The binder covers a helical face of a hemoglobin from Betaproteobacteria, along with the edge of a neighbouring strand. This surface mixes polar and charged side chains with small and medium hydrophobic ones. The binder is a nanobody of 120 residues.

Target sequence: MSSNAIFFGWNRSLPGRERLSAEHFQEFVQYLAALQLRGSIDGFEPVFLEPHGGDLNGFILIRGEQAKLDALQASDDWVTHMTRAMLHLDGSGVARALTGDLVHGRMALWTGLIPSS

Starting nanobody: QVQLVESGGGLVQPGGSLRLSCAASGFTFSKYIMSWVRQAPGEGFEWVSSISPYDTTDDGDSAKGRFTTSRDDAKNTLYLQMSNLQPEDTGVYYCATYDPGSWSGDGFSWGQGTQVTVSS

Modelled complex:
């Protein structure tokens, strides 16, 4: 199944780790920017959610070609960044995602699988 | 405010060498990944190399074996040592970094570039 994005999301810093999170976030967006310059990703968008009492408070949507995103996730630098994130973030995780025209295709598949009444 | 100023370009014969510099200010240079990007006449931008705060380099195909990227954090300066230059290396060379404090994917800062011309 095709995907064209990585969703990297988190809840908040572990208590007492807020400075580590701020420093790592700056390093991580520098890393993503360098990946974009070399063409490994098409772009990225960090999103902070305003306080709402829920368990998702920030995420980065990372867009790219499927094969390149798969290679990225297998790379040592990516695994190192994800492992570092686990040391200071609560509720962090990564998921494959699809956007744009892929959403339309997935909706067509999903709709076609709805059982007849 | 991020400022990047490239220098060291010029005219050189095939097989020659040049050393480009990028003077940086307005951010904590030692904490940022710095990159070289070039644009040949009539072409799009081509990534040349990046260097991490830990001096780990990542080189594009055009740079491997011929160009060396380095940084001097005490002088806030990025360098590109180019050797065995060929006519296809002709173009404007830019240094780039992601803007300090920017959280958007469009937050790149660029210098104005330095011209490299390789011809007989």
């Amino acid at each position: 199944m095709s995907s064209n994005a990585i969703f990297f999301g988190w809840n908040r810093s572990l208590p007492g780790r807020e400075r580590l999170s701020a420093e790592h976030f700056q390093e991580f967006v520098q890393y993503l920017a360098a990946l974009q310059l070399r063409g490994s990703i098409d772009g990225f968008e960090p999103v902070f959610l305003e306080p709402h009492g829920g368990d998702l408070n920030g995420f980065i949507l990372i867009r790219g070609e499927q094969a390149k995103l798969d290679a990225l996730q297998a790379s040592d630098d990516w695994v190192t960044h994800m492992t570092r994130a686990m040391l200071h973030l609560d509720g962090s995780g990564v998921a494959r995602a699809l956007t744009g025209d892929l959403v339309h295709g997935r909706m067509a598949l999903w709709t076609g699988l709805i059982p007849s009444s | 405010q991020v400022q990047l100023v490239e220098s060291g370009g010029g005219l050189v014969q095939p097989g020659g060498s040049l050393r480009l510099s990028c003077a940086a200010s307005g951010f904590t240079f030692s904490k940022y990944i710095m990159s070289w990007v070039r644009q040949a006449p009539g072409e799009g931008f081509e990534w040349v190399s990046s260097i991490s705060p830990y001096d780990t380099t990542d080189d594009g195909d055009s740079a491997k074996g011929r160009f060396t990227t380095s940084r001097d954090d005490a002088k806030n300066t990025l360098y590109l040592q180019m050797s065995n230059l060929q006519p296809e290396d002709t173009g404007v060379y830019y240094c780039a970094t992601y803007d300090p404090g920017s959280w958007s994917g469009d937050g790149f800062s660029w210098g104005q570039g330095t011209q490299v011309t390789v011809s007989s």

Every structure and binding change here comes from computation, not measurement. Residues are numbered sequentially along each chain, without an antibody numbering scheme. Mutations are always in the binder, and each variant is compared with the parent sequence, meaning the best design so far.

At the start, binder Y32 and I33 lie against target Q30, and binder Y98 covers target V29, A33 and F44. Binder W47, F108 and W110 gather around target L37, while binder D58 forms a salt bridge with target R38.

## Position 54

Q: What effect does Y54->I have on predicted affinity?

A: None that is discernible, so the parent stays. In CDR2, the tyrosine only grazes target E27, and isoleucine makes no lasting contact. There seems to be little here to lose.

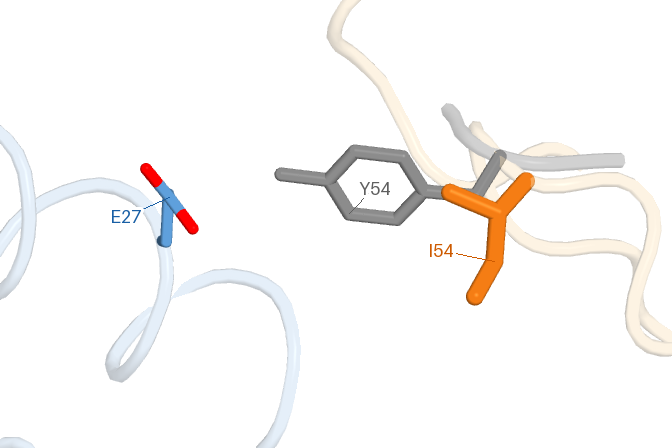
Y54->I beside target E27, with the old side chain gray, the new one orange and target residues blue. These views use one predicted model apiece and draw its polar contacts as dashes; only those that persist from model to model count as bonds in the text.

## Positions 102 and 103

Q: How does S102->L + W103->M rank against the parent in predicted binding?

A: Level with it, and the parent stays. CDR3 position 102 stays clear of the target with either residue. W103 rests against target F25, V29 and P46, and methionine gives this up, which suggests that the tryptophan's contacts are dispensable.

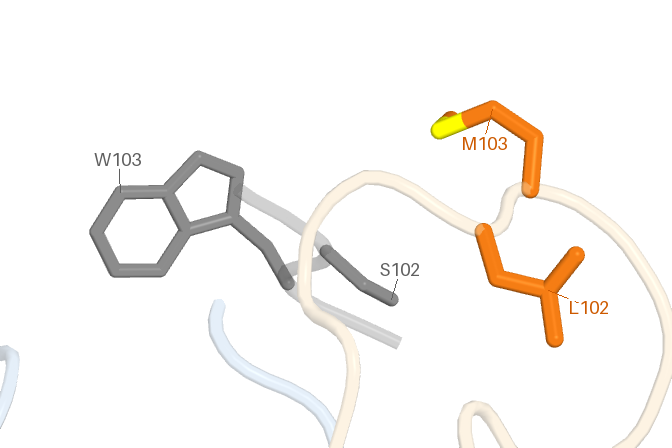
S102->L + W103->M, with the old binder laid onto the new pose and no target residue near enough to draw.

## Position 108

Q: Compared with the parent, does F108->Y improve predicted binding?

A: No, it is on a par and is not kept. The CDR3 ring still lies against target A33 and L37, and tyrosine adds hydrogen bonds to the backbone of target A33 and A34. Binder Y98 meanwhile loses its backbone hydrogen bond to target Q30 as binder K31 gains one. New hydrogen bonds may only repay the cost of displacing water.

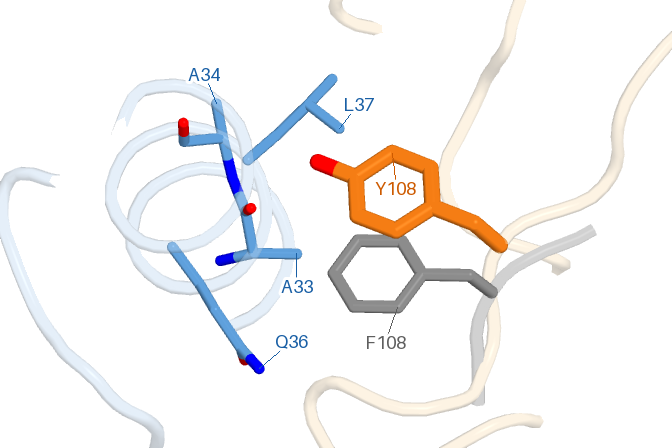
F108->Y with target A33, A34, Q36 and L37.

## Positions 32, 35 and 98

Q: Is Y32->N + S35->M + Y98->W likely to strengthen binding?

A: No, it is predicted to weaken it greatly and is dropped. In the parent, CDR1's Y32 hydrogen-bonds to target Q26 and leans on Q30, binder S35 skims target L37, and CDR3's Y98 covers target V29, A33 and F44. The variant cannot be placed reliably. Crowding from the larger side chains is plausible, but no one mutation can be blamed.

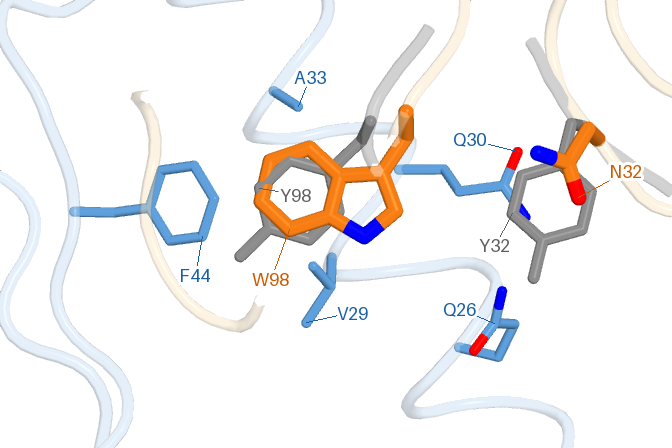
Y32->N and Y98->W with target Q26, V29, Q30, A33 and F44.

## Positions 32, 103 and 108

Q: Is predicted binding enhanced by Y32->H + W103->F + F108->W?

A: No, it is essentially unaltered, and the parent stays. H32 remains against target Q30 but lacks the hydrogen bond to Q26. F103 gives up the tryptophan's contacts, while W108 covers target A33 and L37 as phenylalanine does. These sites appear to tolerate different rings.

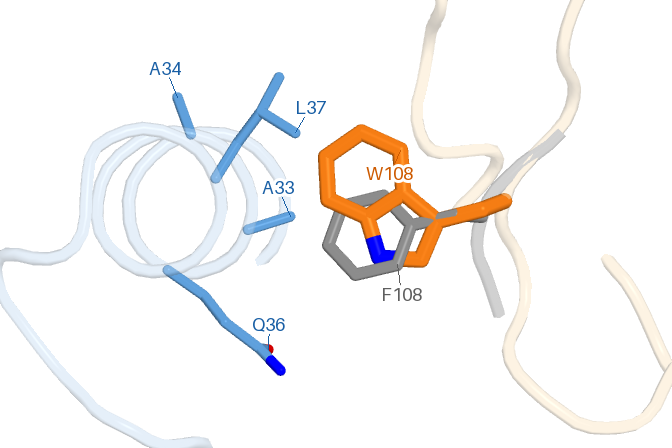
F108->W with target A33, A34, Q36 and L37.

## Positions 52, 101 and 103

Q: What does S52->T + G101->V + W103->F do to predicted affinity?

A: Affinity increases, and this variant becomes the parent. Positions 52 in CDR2 and 101 in CDR3 have no stable target contact before or after, and F103 leaves target F25, V29 and P46. The contacts do not explain the gain. Replacing glycine may stiffen the loop, but the credit belongs to the set.

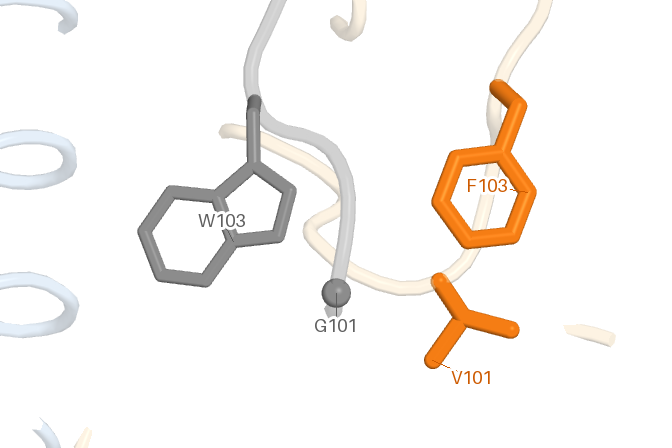
G101->V and W103->F, with the old binder laid onto the new pose and no target residue near enough to draw.

## Position 100

Q: Where does P100->Q rank against the parent in predicted binding?

A: Above it, and the mutation is carried forward. This CDR3 proline only brushes target Q26. Glutamine hydrogen-bonds to target Q26 and Q30 and nestles against both and V29, while binder V37 comes into contact with target L37. An amide can both donate and accept hydrogen bonds, which probably suits the target's glutamines.

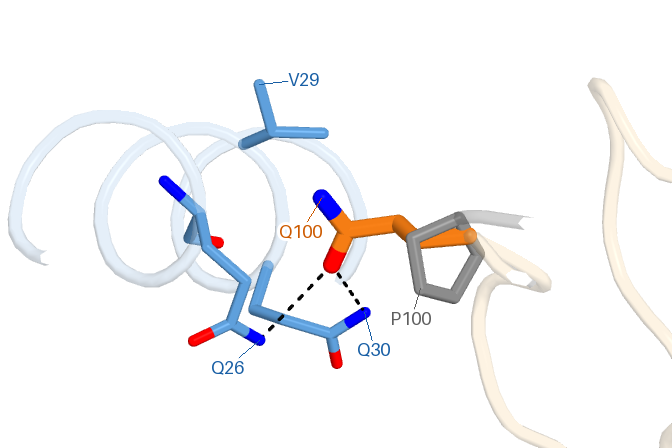
P100->Q with target Q26, V29 and Q30.

## Positions 33 and 96

Q: Does I33->V + A96->V improve predicted binding over the parent?

A: Yes, it improves, and both mutations join the parent. In CDR1, V33 keeps the contact and backbone hydrogen bond with target Q30 but no longer reaches A34. At the base of CDR3, V96 presses against target L37, which alanine only skims. Binder V37 and W110 lose touch with that leucine, while binder Y54 settles against target E27 and binder F108 against target Q36. A closer hydrophobic fit around the leucine may help, though neither mutation is tested alone.

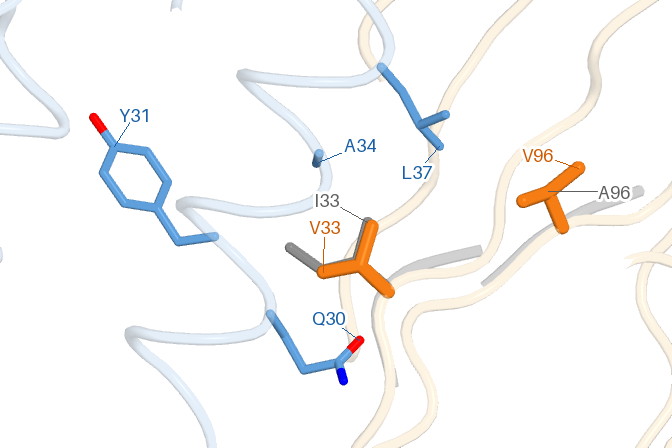
I33->V + A96->V with target Q30, Y31, A34 and L37.

## Position 98

Q: Is Y98->E likely to strengthen binding?

A: No, predicted binding falls sharply, so the tyrosine stays. Its ring spans target V29, A33 and F44, whereas glutamate retains only A33. The backbone hydrogen bond from this position to target Q30 goes, as do those from binder K31 and Q100 to target Q26. A charge probably sits poorly on this hydrophobic patch.

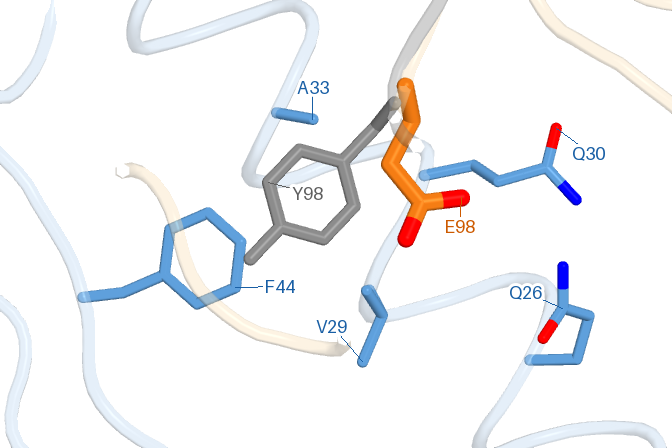
Y98->E with target Q26, V29, Q30, A33 and F44.

## Positions 33 and 35

Q: Does V33->S + S35->N enhance predicted binding?

A: No, it is diminished, and the variant is dropped. S33 keeps the backbone hydrogen bond to target Q30 but loses valine's close fit against it. N35 reaches target L37 more fully than serine, yet a leucine offers its amide no partner. Binder K31 and Q100 also lose their hydrogen bonds to target Q26. Either mutation could be responsible.

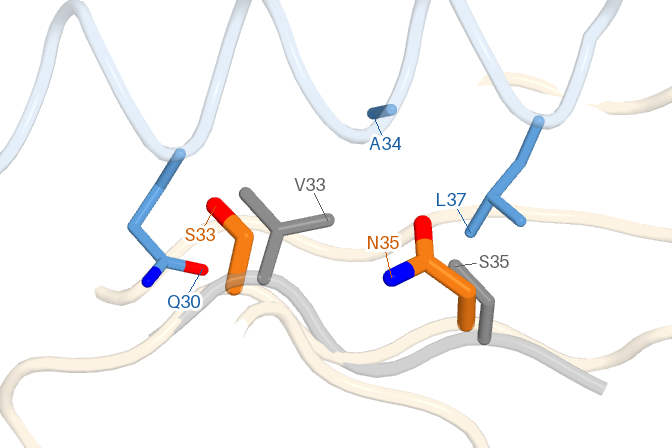
V33->S + S35->N with target Q30, A34 and L37.

## Position 108 again

Q: How does F108->H affect predicted affinity?

A: Not discernibly, so phenylalanine stays. Histidine lies against the same target residues, A33, Q36 and L37, and adds a hydrogen bond to the backbone of A33. As with tyrosine, the ring's coverage seems to matter more than an extra polar bond.

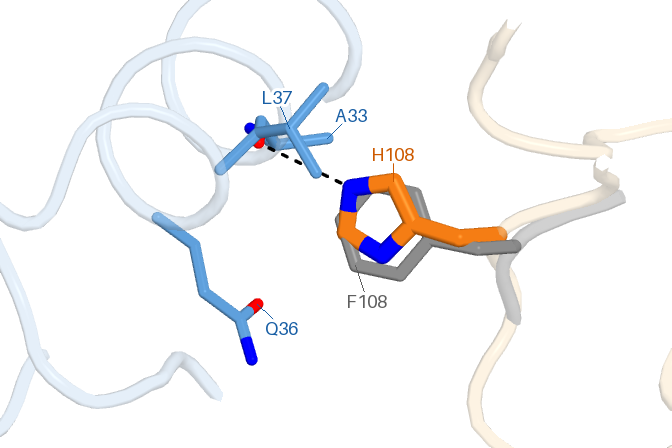
F108->H with target A33, Q36 and L37.

## Positions 35 and 58

Q: How does S35->N + D58->S rank against the parent in predicted binding?

A: Below it, and the parent stays. N35 again meets target L37. In CDR2, D58 lies along target R38 and pairs with its positive charge, whereas serine hardly reaches it. Losing the salt bridge is a plausible cost, but S35->N appears in both this variant and an earlier weaker one, so the causes cannot be separated.

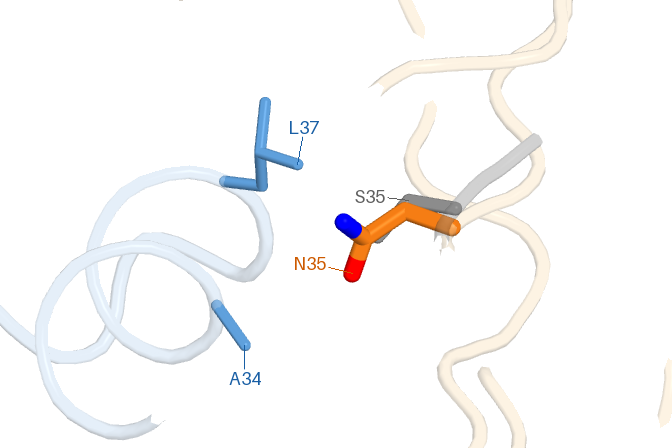
S35->N with target A34 and L37.

## Positions 33 and 98

Q: Compared with the parent, does V33->I + Y98->F improve predicted binding?

A: No, it is on a par and is not kept. I33 regains contact with target A34. F98 preserves tyrosine's coverage of target V29, A33 and F44 and its backbone hydrogen bond to Q30. Unless the mutations offset each other, the hydroxyl is unnecessary and position 33 accepts either branched side chain.

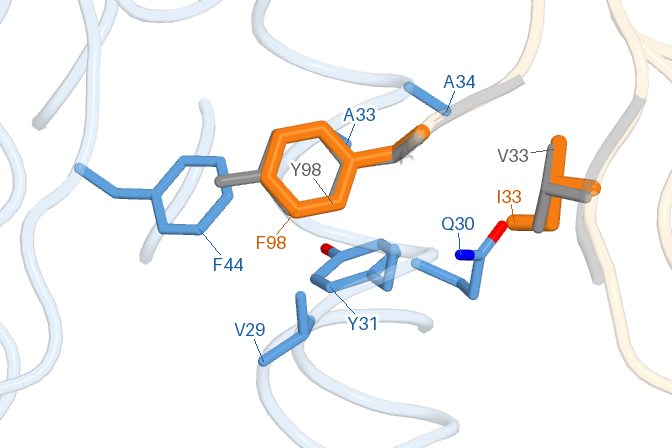
V33->I + Y98->F with target V29, Q30, Y31, A33, A34 and F44.

## Positions 50, 97 and 108

Q: Is S50->I + T97->Q + F108->M likely to strengthen binding?

A: No, it is predicted to weaken it severely and is dropped. In the parent, CDR2's S50 just reaches target A34, CDR3's T97 just reaches target Q30, and F108 covers target A33, Q36 and L37. The variant has no dependable modelled position on the target. Enlarging the small residues or removing the ring could each disturb the fit.

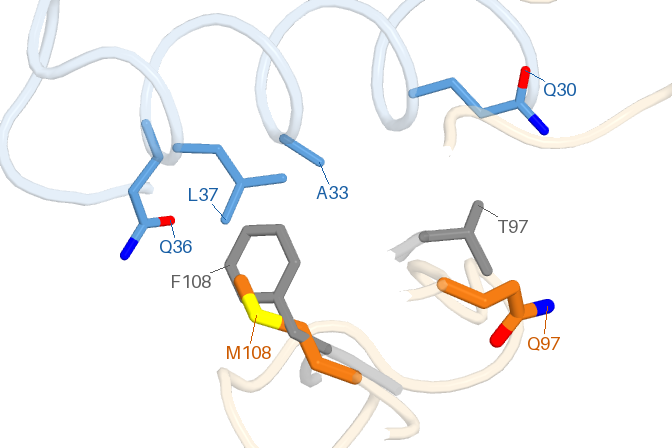
T97->Q and F108->M with target Q30, A33, Q36 and L37.

## Position 97

Q: Is predicted binding enhanced by T97->D?

A: No, it is greatly diminished, so threonine stays. Aspartate loses only a faint contact with target Q30 directly. However, binder K31 and Q100 lose their hydrogen bonds to target Q26, and Q100 also leaves target V29. Threonine may support the shape of CDR3, which would fit the earlier variant containing T97->Q as well.

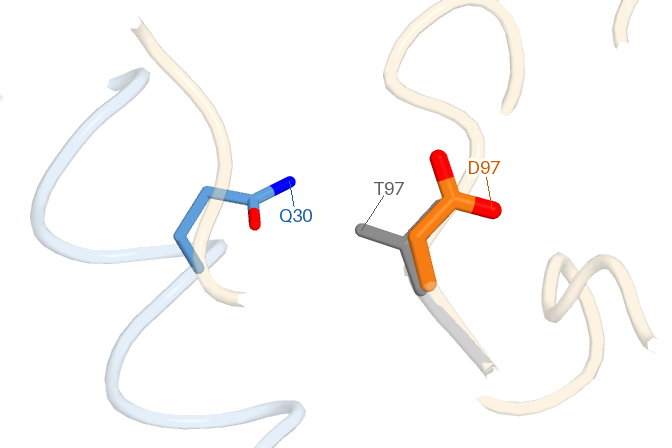
T97->D with target Q30.

## Position 98 again

Q: What effect does Y98->L have on predicted affinity?

A: Affinity decreases, and the parent stays. Leucine still touches target V29, A33 and F44 but lacks the backbone hydrogen bond to Q30. Binder G105 gains hydrogen bonds to target Q36 and F44, while binder K31 and Q100 lose theirs to target Q26. Hydrophobicity seems to explain the smaller loss than with glutamate, but a flat ring apparently seats the binder better.

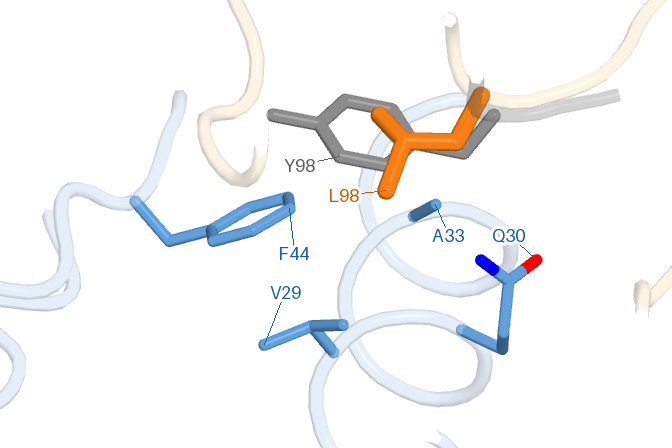
Y98->L with target V29, Q30, A33 and F44.

## Positions 50 and 98

Q: Where does S50->T + Y98->D rank against the parent in predicted binding?

A: Far below it, and the variant is dropped. T50 grazes target A34 just as serine does. D98 gives up the ring's coverage and only skims target V29 and Q30, while binder Y54 loses its hold on target E27. The result echoes Y98->E and points to the acidic residue, although S50->T may contribute.

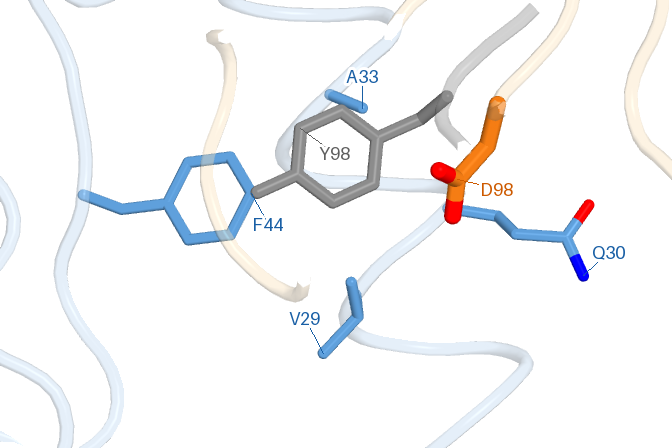
Y98->D with target V29, Q30, A33 and F44.

## What the target wants

The best design carries I33->V + S52->T + A96->V + P100->Q + G101->V + W103->F. Its interface is modelled with confidence, and it is predicted to bind far better than the starting nanobody.

Final nanobody: QVQLVESGGGLVQPGGSLRLSCAASGFTFSKYVMSWVRQAPGEGFEWVSSITPYDTTDDGDSAKGRFTTSRDDAKNTLYLQMSNLQPEDTGVYYCVTYDQVSFSGDGFSWGQGTQVTVSS

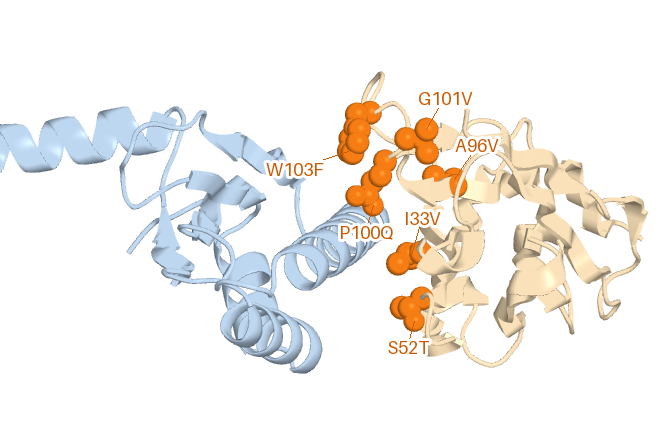
The whole final complex, with the target pale blue, the binder pale orange and side chains that differ from the start as orange spheres.

The predictions favor tyrosine or phenylalanine at binder position 98, over target V29, A33 and F44. They favor glutamine at binder position 100, hydrogen-bonding to target Q26 and Q30, which is the only gain traced to a single mutation. Binder K31, Y32 and a branched hydrophobic residue at 33 also engage these target glutamines, and binder Y54 meets target E27.

Further along the helix, the favored design surrounds target L37 with binder W47, V96 and a ring at 108, where several aromatic residues fare alike. It also keeps binder D58 opposite target R38. Tryptophan at binder position 103 appears unnecessary.

The predictions argue against aspartate at binder position 97 and against acidic residues or leucine at 98. With less certainty, since these changes come only in combinations, they favor keeping binder positions 35 and 50 small and avoiding serine at 33 and 58.